Q: The target is an NlpC/P60 domain-containing protein from Actinomycetes.

Target sequence: MPATPRTLRTCALALAGLGLSASTLTALPAAAADGDPGSATTTTTATKTTTKTTTKRTAKRTAARRVSSRVLSARDIAMRQRGDAYAYGAAGPHRFDCSGLIRYSYARAGFDVPRTSRAQAGHTRRIAKKNMRAGDLMFFYGSGGVYHAGIFLRWSKGHALMLHSPGSGQRVRISAPWTSQWFGGTLRRR

Starting minibinder: MELEEKLEELEEELKEISKEFKEFLAKNPDFDNDDPRFDNSEVYKRFSELYEEYNELMDEYLEDE

Backbone model:
């Protein structure tokens, strides 16, 4: 039998198209006062460069904090799904497979994450286990690639506790992994 | 002590079942672990039962945090 991999056509139709059409690109005009440059052109240039660099670094940190807050919001949304049953192919609001729980929760926090665990792994930035923070994702793998995913919560007595939808007959819950064969992925900025 | 020993025992059993599952998949490359036939498989039923017990004992073990 020519079996197609399970990645085929399960949910390519789930365009959670929440038409967010807010394109507000407002270029701030640089209101430069015409000062006399003869006294300290280098100082003025250095001051302007330093101020511009500091402002850009501050804006970058603000954006990173906003992403981190969204990651924690996604984790909180997913935590509210505890007790919901597993269902293959489901992505909410009351039934979930492993990647469906992630898809549902992270989309509601403003992330455009893909549907399958394999695609989610490729979508996130890989991070070392020691750098995992709450809301980062755990991807379980075998010889066939990624087959399961969970949401990292914290280390507890050497175990990486996660929120996940474990499988048929089970419910969304907090668990320790049954294997060390997993890797981390994050949606957070560097 | 007794709890930690039981957890270690369950971890070893889960490791063995995971090995059986990987061997099963190697012999059945067209099998999808999300396939409903897998949900009724002996391998999954054993895994599911052991993992539920493991989760219950792990919850107890971590309670002191």
């Amino acid at each position: 039998m020519p079996a197609t991999p399970r990645t085929l056509r399960t949910c390519a139709l789930a365009l959670a198209g929440l038409g967010l059409s807010a394109s507000t690109l407002t270029a701030l005009p640089a209101a430069a006062a015409d000062g006399d440059p003869g006294s300290a052109t280098t100082t003025t240039t250095a001051t302007k460069t330093t101020t511009k660099t500091t402002t850009k670094r501050t804006a970058k940190r603000t954006a990173a904090r906003r992403v981190s807050s969204r990651v924690l919001s996604a984790r909180d949304i997913a935590m509210r799904q505890r007790g919901d049953a597993y269902a293959y192919g489901a992505a909410g609001p009351h039934r979930f497979d492993c990647s469906g729980l992630i898809r549902y929760s992270y989309a509601r926090a403003g992330f455009d994450v893909p549907r399958t665990s394999r695609a989610q792994a490729g979508h996130t930035r890989r991070i070392a286990k020691k750098n995992m923070r709450a809301g980062d994702l755990m991807f379980f793998y075998g010889s066939g690639g990624v087959y399961h995913a969970g949401i990292f919560l914290r280390w507890s007595k050497g175990h990486a506790l996660m929120l996940h939808s474990p499988g048929s007959g089970q419910r969304v819950r907090i668990s320790a992994p049954w294997t060390s064969q997993w890797f981390g992925g994050t949606l957070r900025r560097r | 002590m007794e709890l930690e020993e039981k957890l270690e025992e369950l971890e070893e059993e889960l490791k063995e079942i995971s090995k059986e599952f990987k061997e099963f998949l190697a012999k059945n490359p067209d099998f999808d672990n999300d396939d409903p036939r897998f949900d009724n498989s002996e391998v999954y039923k054993r895994f599911s039962e052991l993992y539920e017990e493991y989760n219950e004992l792990m919850d107890e073990y971590l309670e002191d945090e």

A: Every structure and binding outcome here is computed, not measured.

Q: In the binder, Asp39 hydrogen-bonds to target Ser168, Tyr51 to the Ala176 backbone while resting against His164 and Trp178, Glu52 grazes Gly169 and Gln170, and Asp30 has no steady partner. Does p.Asp30Ile/p.Asp39Ser/p.Tyr51Asn/p.Glu52Ala bind less well than this starting parent?

A: Yes, far less well in the prediction, with no reliable pose. Losing the Tyr51 ring may matter, but no swap is isolated.

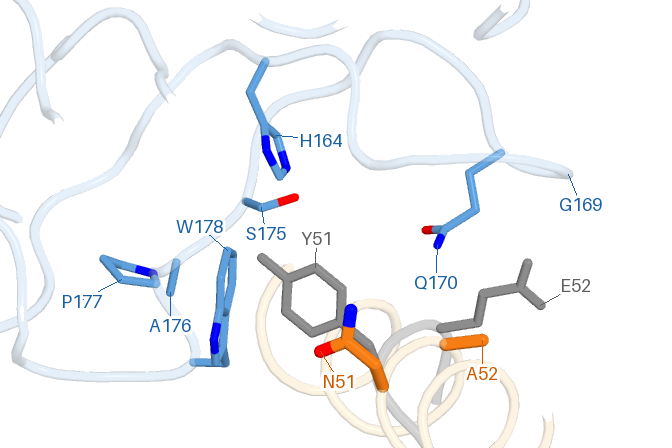
Binder swaps p.Tyr51Asn/p.Glu52Ala near target His164, Gln170 and Trp178, with old side chains gray, new ones orange and target residues blue. Each close-up shows one of several predicted models, with close polar atoms joined by dashes; only those that persist from model to model count as bonds in the text.

Q: Binder Asp34 forms a salt bridge with target Arg6 and touches Tyr88, while Ser18 has no steady contact. In which direction does p.Ser18Asn/p.Asp34Asn/p.Asp39Gln/p.Glu52Asp push binding?

A: Upward, as modelled, making this the parent. The pose shifts: Asn18 hydrogen-bonds to target Trp178 and Thr179, Asn34 and Gln39 to Tyr86, and Asp52 to Gln170. Binder Tyr44 loses its bond to Ser168, but Lys22 and Leu25 reach the target. Neutral amides may suit this surface, particularly Asn34 beside the acidic target Asp97, though the credit is shared.

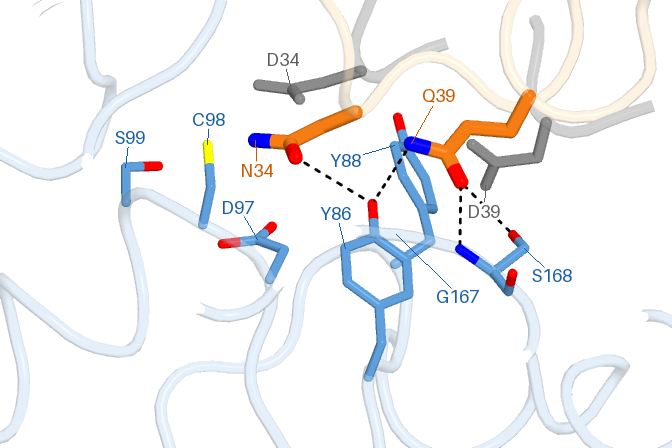
Binder swaps p.Asp34Asn/p.Asp39Gln near target Tyr86, Tyr88, Asp97 and Ser168.

Q: On the binder's third helix, Phe47 lies against target Trp178, and Met58 against His159 and Ala176. Should I prioritize p.Phe47Met/p.Met58Ser?

A: No, predicted binding falls sharply, and no dependable pose emerges. Giving up an aromatic ring and a long nonpolar side chain probably weakens the packing.

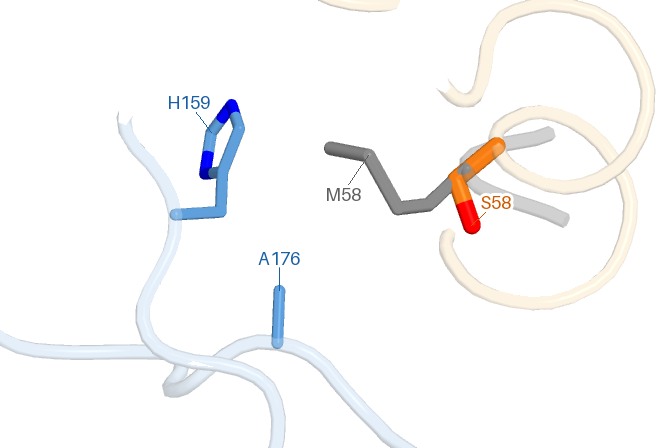
Binder swap p.Met58Ser near target His159 and Ala176.

Q: Binder Glu49 has no lasting target contact. Is p.Glu49Arg a poorer binder than the parent?

A: No, it is predicted to be about equivalent, and the parent stays. Arginine finds no partner either, which likely explains why reversing the charge matters little.

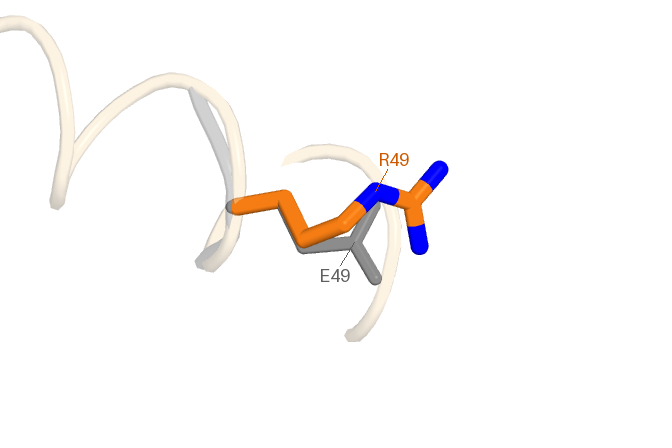
Binder swap p.Glu49Arg, with no target residue close enough to draw.

Q: Binder Gln39 hydrogen-bonds to target Tyr86 and the Ser168 backbone, while Asn55 bonds to Ser175 and leans on Arg173. Does p.Gln39Leu/p.Asn55Trp outperform the parent?

A: No, it underperforms badly in the model, which cannot place it with confidence. Leucine's side chain cannot hydrogen-bond and tryptophan may be too bulky, so either could be responsible.

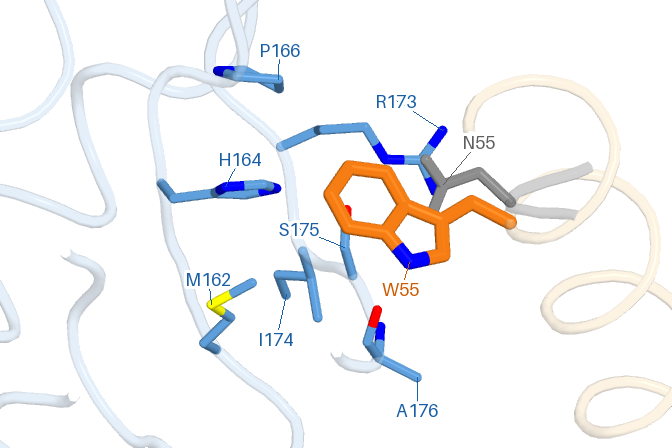
Binder swap p.Asn55Trp near target Arg173, Ser175 and Ala176.

Q: On the binder's first helix, Leu14 touches target Trp178 and Lys22 hydrogen-bonds to Gln181. Does it bind better with p.Leu14Arg/p.Lys22Met?

A: No, it is expected to bind much worse, and its pose is uncertain. A charge replacing the nonpolar contact with Trp178 is a plausible cause, though untested alone.

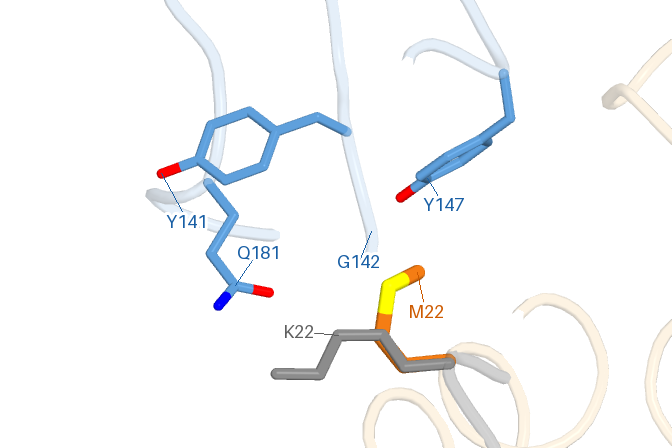
Binder swap p.Lys22Met near target Gly142, Tyr147 and Gln181.

Q: Binder Ala26 brushes target Ser143, Leu62 sits against Ser156, Lys157 and Leu161, and Gln39 and Tyr51 make their hydrogen bonds. Does p.Ala26Leu/p.Gln39Ser/p.Tyr51Phe/p.Leu62Thr bind less well than the parent?

A: Yes, far less well by prediction, and in a different pose. Ser39 scarcely reaches target Ser168, Thr62 loses Lys157, and Leu26 has no steady partner. Phe51 still meets Trp178 but lacks the hydroxyl that bonded to Ala176. These losses probably add up.

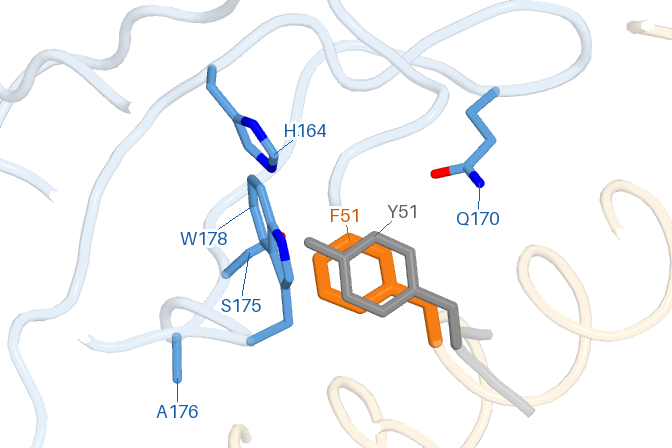
Binder swap p.Tyr51Phe near target His164, Ala176 and Trp178.

Q: Binder Asn55 hydrogen-bonds to target Ser175. Which way does p.Asn55Gln alone move binding?

A: Downward, in the prediction. Gln55 still touches target Arg173 but bonds to the Ala176 backbone instead. Binder Asn18 also loses its bond to Trp178, and Tyr51 its contact with His164. The extra methylene seems to carry the amide too far, disturbing the wider fit.

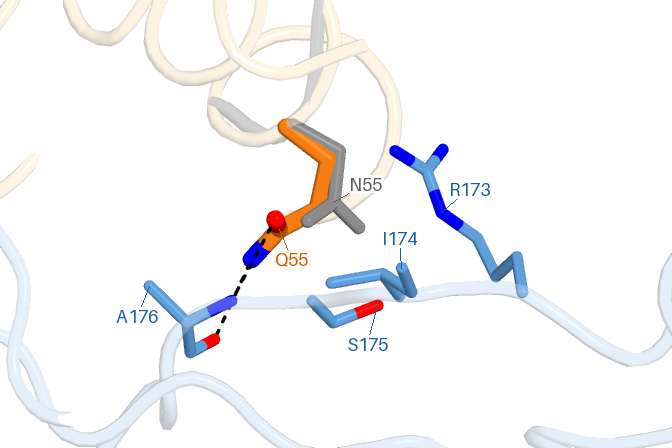
Binder swap p.Asn55Gln near target Arg173, Ser175 and Ala176.

Q: Binder Phe47 rests on target Trp178, and Tyr61 lies against Lys157, bonding to it through its own backbone. Is p.Phe47Ile/p.Tyr61Lys worth prioritizing?

A: No, computed binding drops steeply, without a trustworthy pose. Both rings are gone, and a lysine beside target Lys157 could add repulsion.

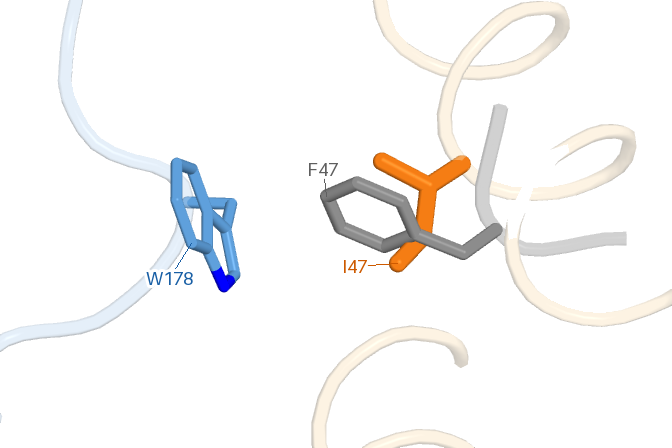
Binder swap p.Phe47Ile near target Trp178.

Q: Binder Lys22 touches and hydrogen-bonds to target Gln181. Is p.Lys22Val a poorer binder than the parent?

A: No, it is a better binder in the model and becomes the parent. Val22 gives up Gln181 and nestles against target Gly142 and Tyr147. A compact nonpolar group apparently gains more there than a flexible lysine gains from its hydrogen bond.

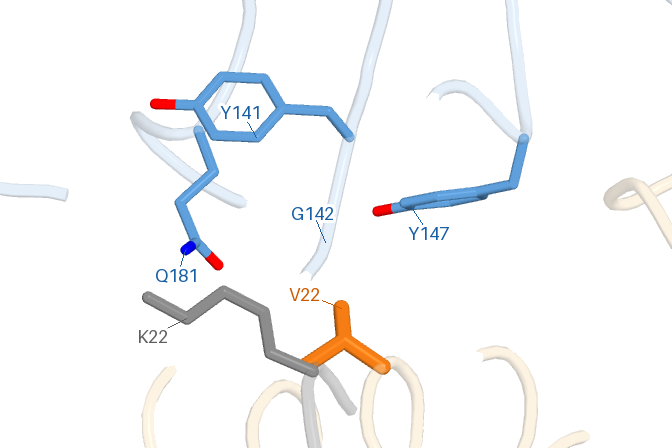
Binder swap p.Lys22Val near target Gly142, Tyr147 and Gln181.

Q: Binder Pro29 has no steady contact, Ser48 skims target Gln170, Asn55 bonds to Ser175, and Tyr61 lies on Lys157. Does p.Pro29Ala/p.Ser48Val/p.Asn55Thr/p.Tyr61Val outperform the parent?

A: No, it is predicted to underperform. Ala29 and Val48 change little at the interface. Thr55 loses the bond to target Ser175, and Val61 keeps its backbone bond to Lys157 but not the packing. Either loss could explain the decline.

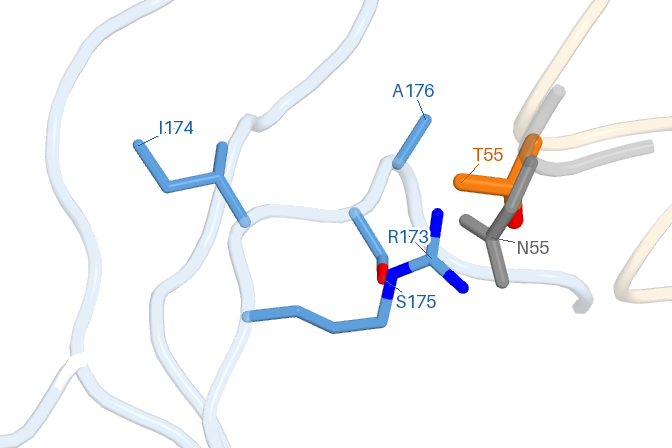
Binder swap p.Asn55Thr near target Arg173 and Ser175.

Q: Binder Glu4 has no stable partner, Asn33 grazes target Tyr86, Tyr147 and His148, Phe47 meets Trp178, and Tyr54 skims His159, Ala176 and Pro177. Is binding better with p.Glu4Met/p.Asn33Tyr/p.Phe47Leu/p.Tyr54Phe?

A: No, it is modelled as much worse, in a shifted pose. Tyr33 reaches target Tyr88 and Phe54 meets Pro177 and Trp178, but Met4 and Leu47 hold nothing steadily, and binder Asn55 loses its bond to Ser175. Every mutant replacing Phe47 fares badly, suggesting its ring matters, though it never changes alone.

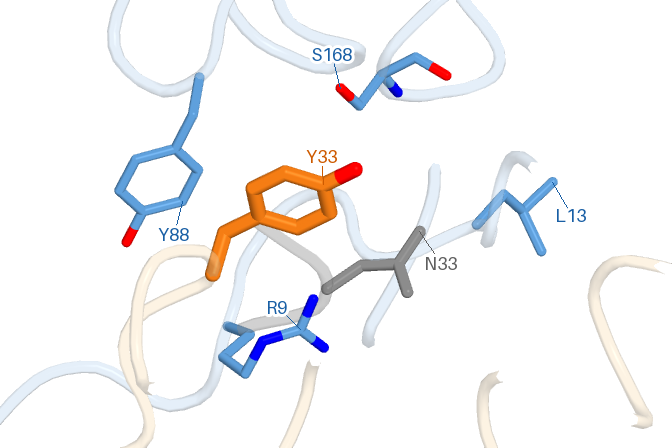
Binder swap p.Asn33Tyr near target Tyr88 and Ser168.

Q: Binder Leu7 and Asp32 lack steady contacts, Val22 sits on target Gly142 and Tyr147, and Met58 on His159 and Ala176. Does p.Leu7Trp/p.Val22Gln/p.Asp32Leu/p.Met58Asn bind less well than the parent?

A: Yes, predicted binding is far weaker. The pose moves, with Trp7 reaching target His159 and Leu32 reaching Tyr88. Gln22 and Asn58 make only glancing contact, and binder Asn18 loses Trp178. The new nonpolar contacts apparently cannot replace the old ones.

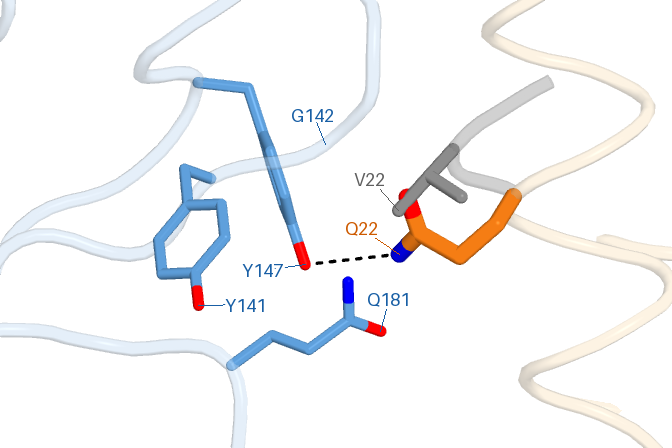
Binder swap p.Val22Gln near target Gly142, Tyr147 and Gln181.

Q: Binder Phe21 lies against target Tyr147 and Trp178, while Asn33, in a loop, only brushes Tyr86, Tyr147 and His148. Where does p.Phe21Met/p.Asn33Met take binding?

A: Upward, according to the model, so this becomes the parent. Met21 keeps the same partners. Met33 settles against target Tyr147, His148 and Trp178 and forms a backbone-to-backbone hydrogen bond with Tyr147, while binder Gln39 stops packing against Ser168. Flexible methionines probably mold well to these rings, but neither swap is tested separately.

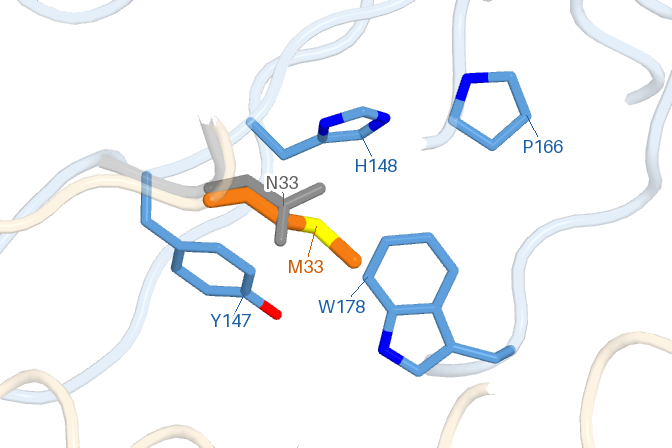
Binder swap p.Asn33Met near target Tyr147, His148 and Trp178.

Q: Binder Leu50 makes no steady target contact. Should I prioritize p.Leu50Val?

A: There is no particular reason to, as predicted binding is about unchanged and the parent stays. Val50 also remains off the interface. Binder Ser48 loses a hydrogen bond to target Gln170, apparently at little cost.

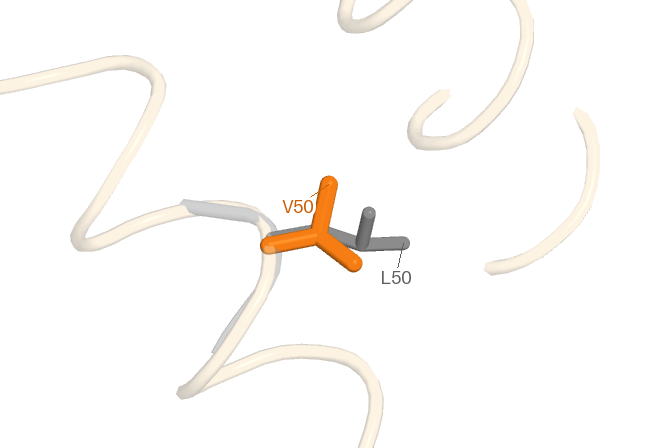
Binder swap p.Leu50Val, with no target residue near enough to draw.

Q: Which design is best overall?

A: The one carrying p.Ser18Asn/p.Phe21Met/p.Lys22Val/p.Asn33Met/p.Asp34Asn/p.Asp39Gln/p.Glu52Asp. It is predicted to bind far better than the start, with a confidently modelled interface.

Final sequence: MELEEKLEELEEELKEINKEMVEFLAKNPDFDMNDPRFQNSEVYKRFSELYDEYNELMDEYLEDE

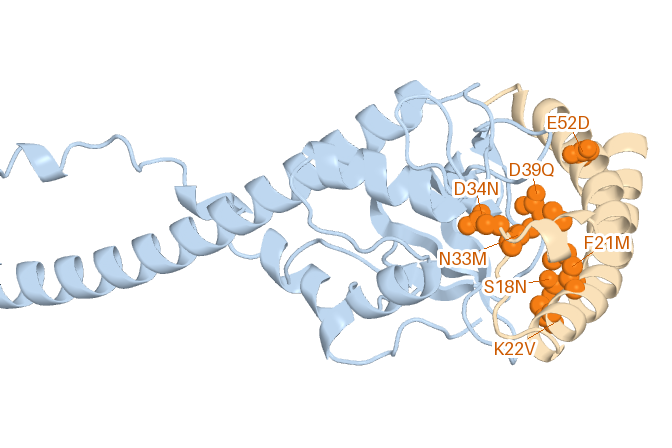
The final complex, with the target pale blue, the binder pale orange and side chains that differ from the start as orange spheres.

Q: What does this target want from a binder?

A: The predictions favor nonpolar cover for target Tyr147 and Trp178, supplied by binder Leu14, Met21, Val22, Leu25, Met33, Phe47 and Tyr51. Further along, binder Met58, Tyr61 and Leu62 provide sizeable side chains against target His159, Lys157 and Leu161.

They also favor polar groups of the appropriate reach: binder Asn18 for target Trp178 and Thr179, Asn34 and Gln39 for Tyr86, Asp52 for Gln170, the Tyr51 hydroxyl for Ala176, Asn55 for Ser175, and Asp59 for a salt bridge with Arg173.

Single swaps give the firmest guidance, favoring valine over lysine at binder position 22 and asparagine over glutamine at 55, while 49 and 50 tolerate the changes tried. Combined swaps suggest, less certainly, avoiding a charge at 14, loss of the rings at 47, 51 and 61, a small polar residue at 58, and loss of the amide at 39.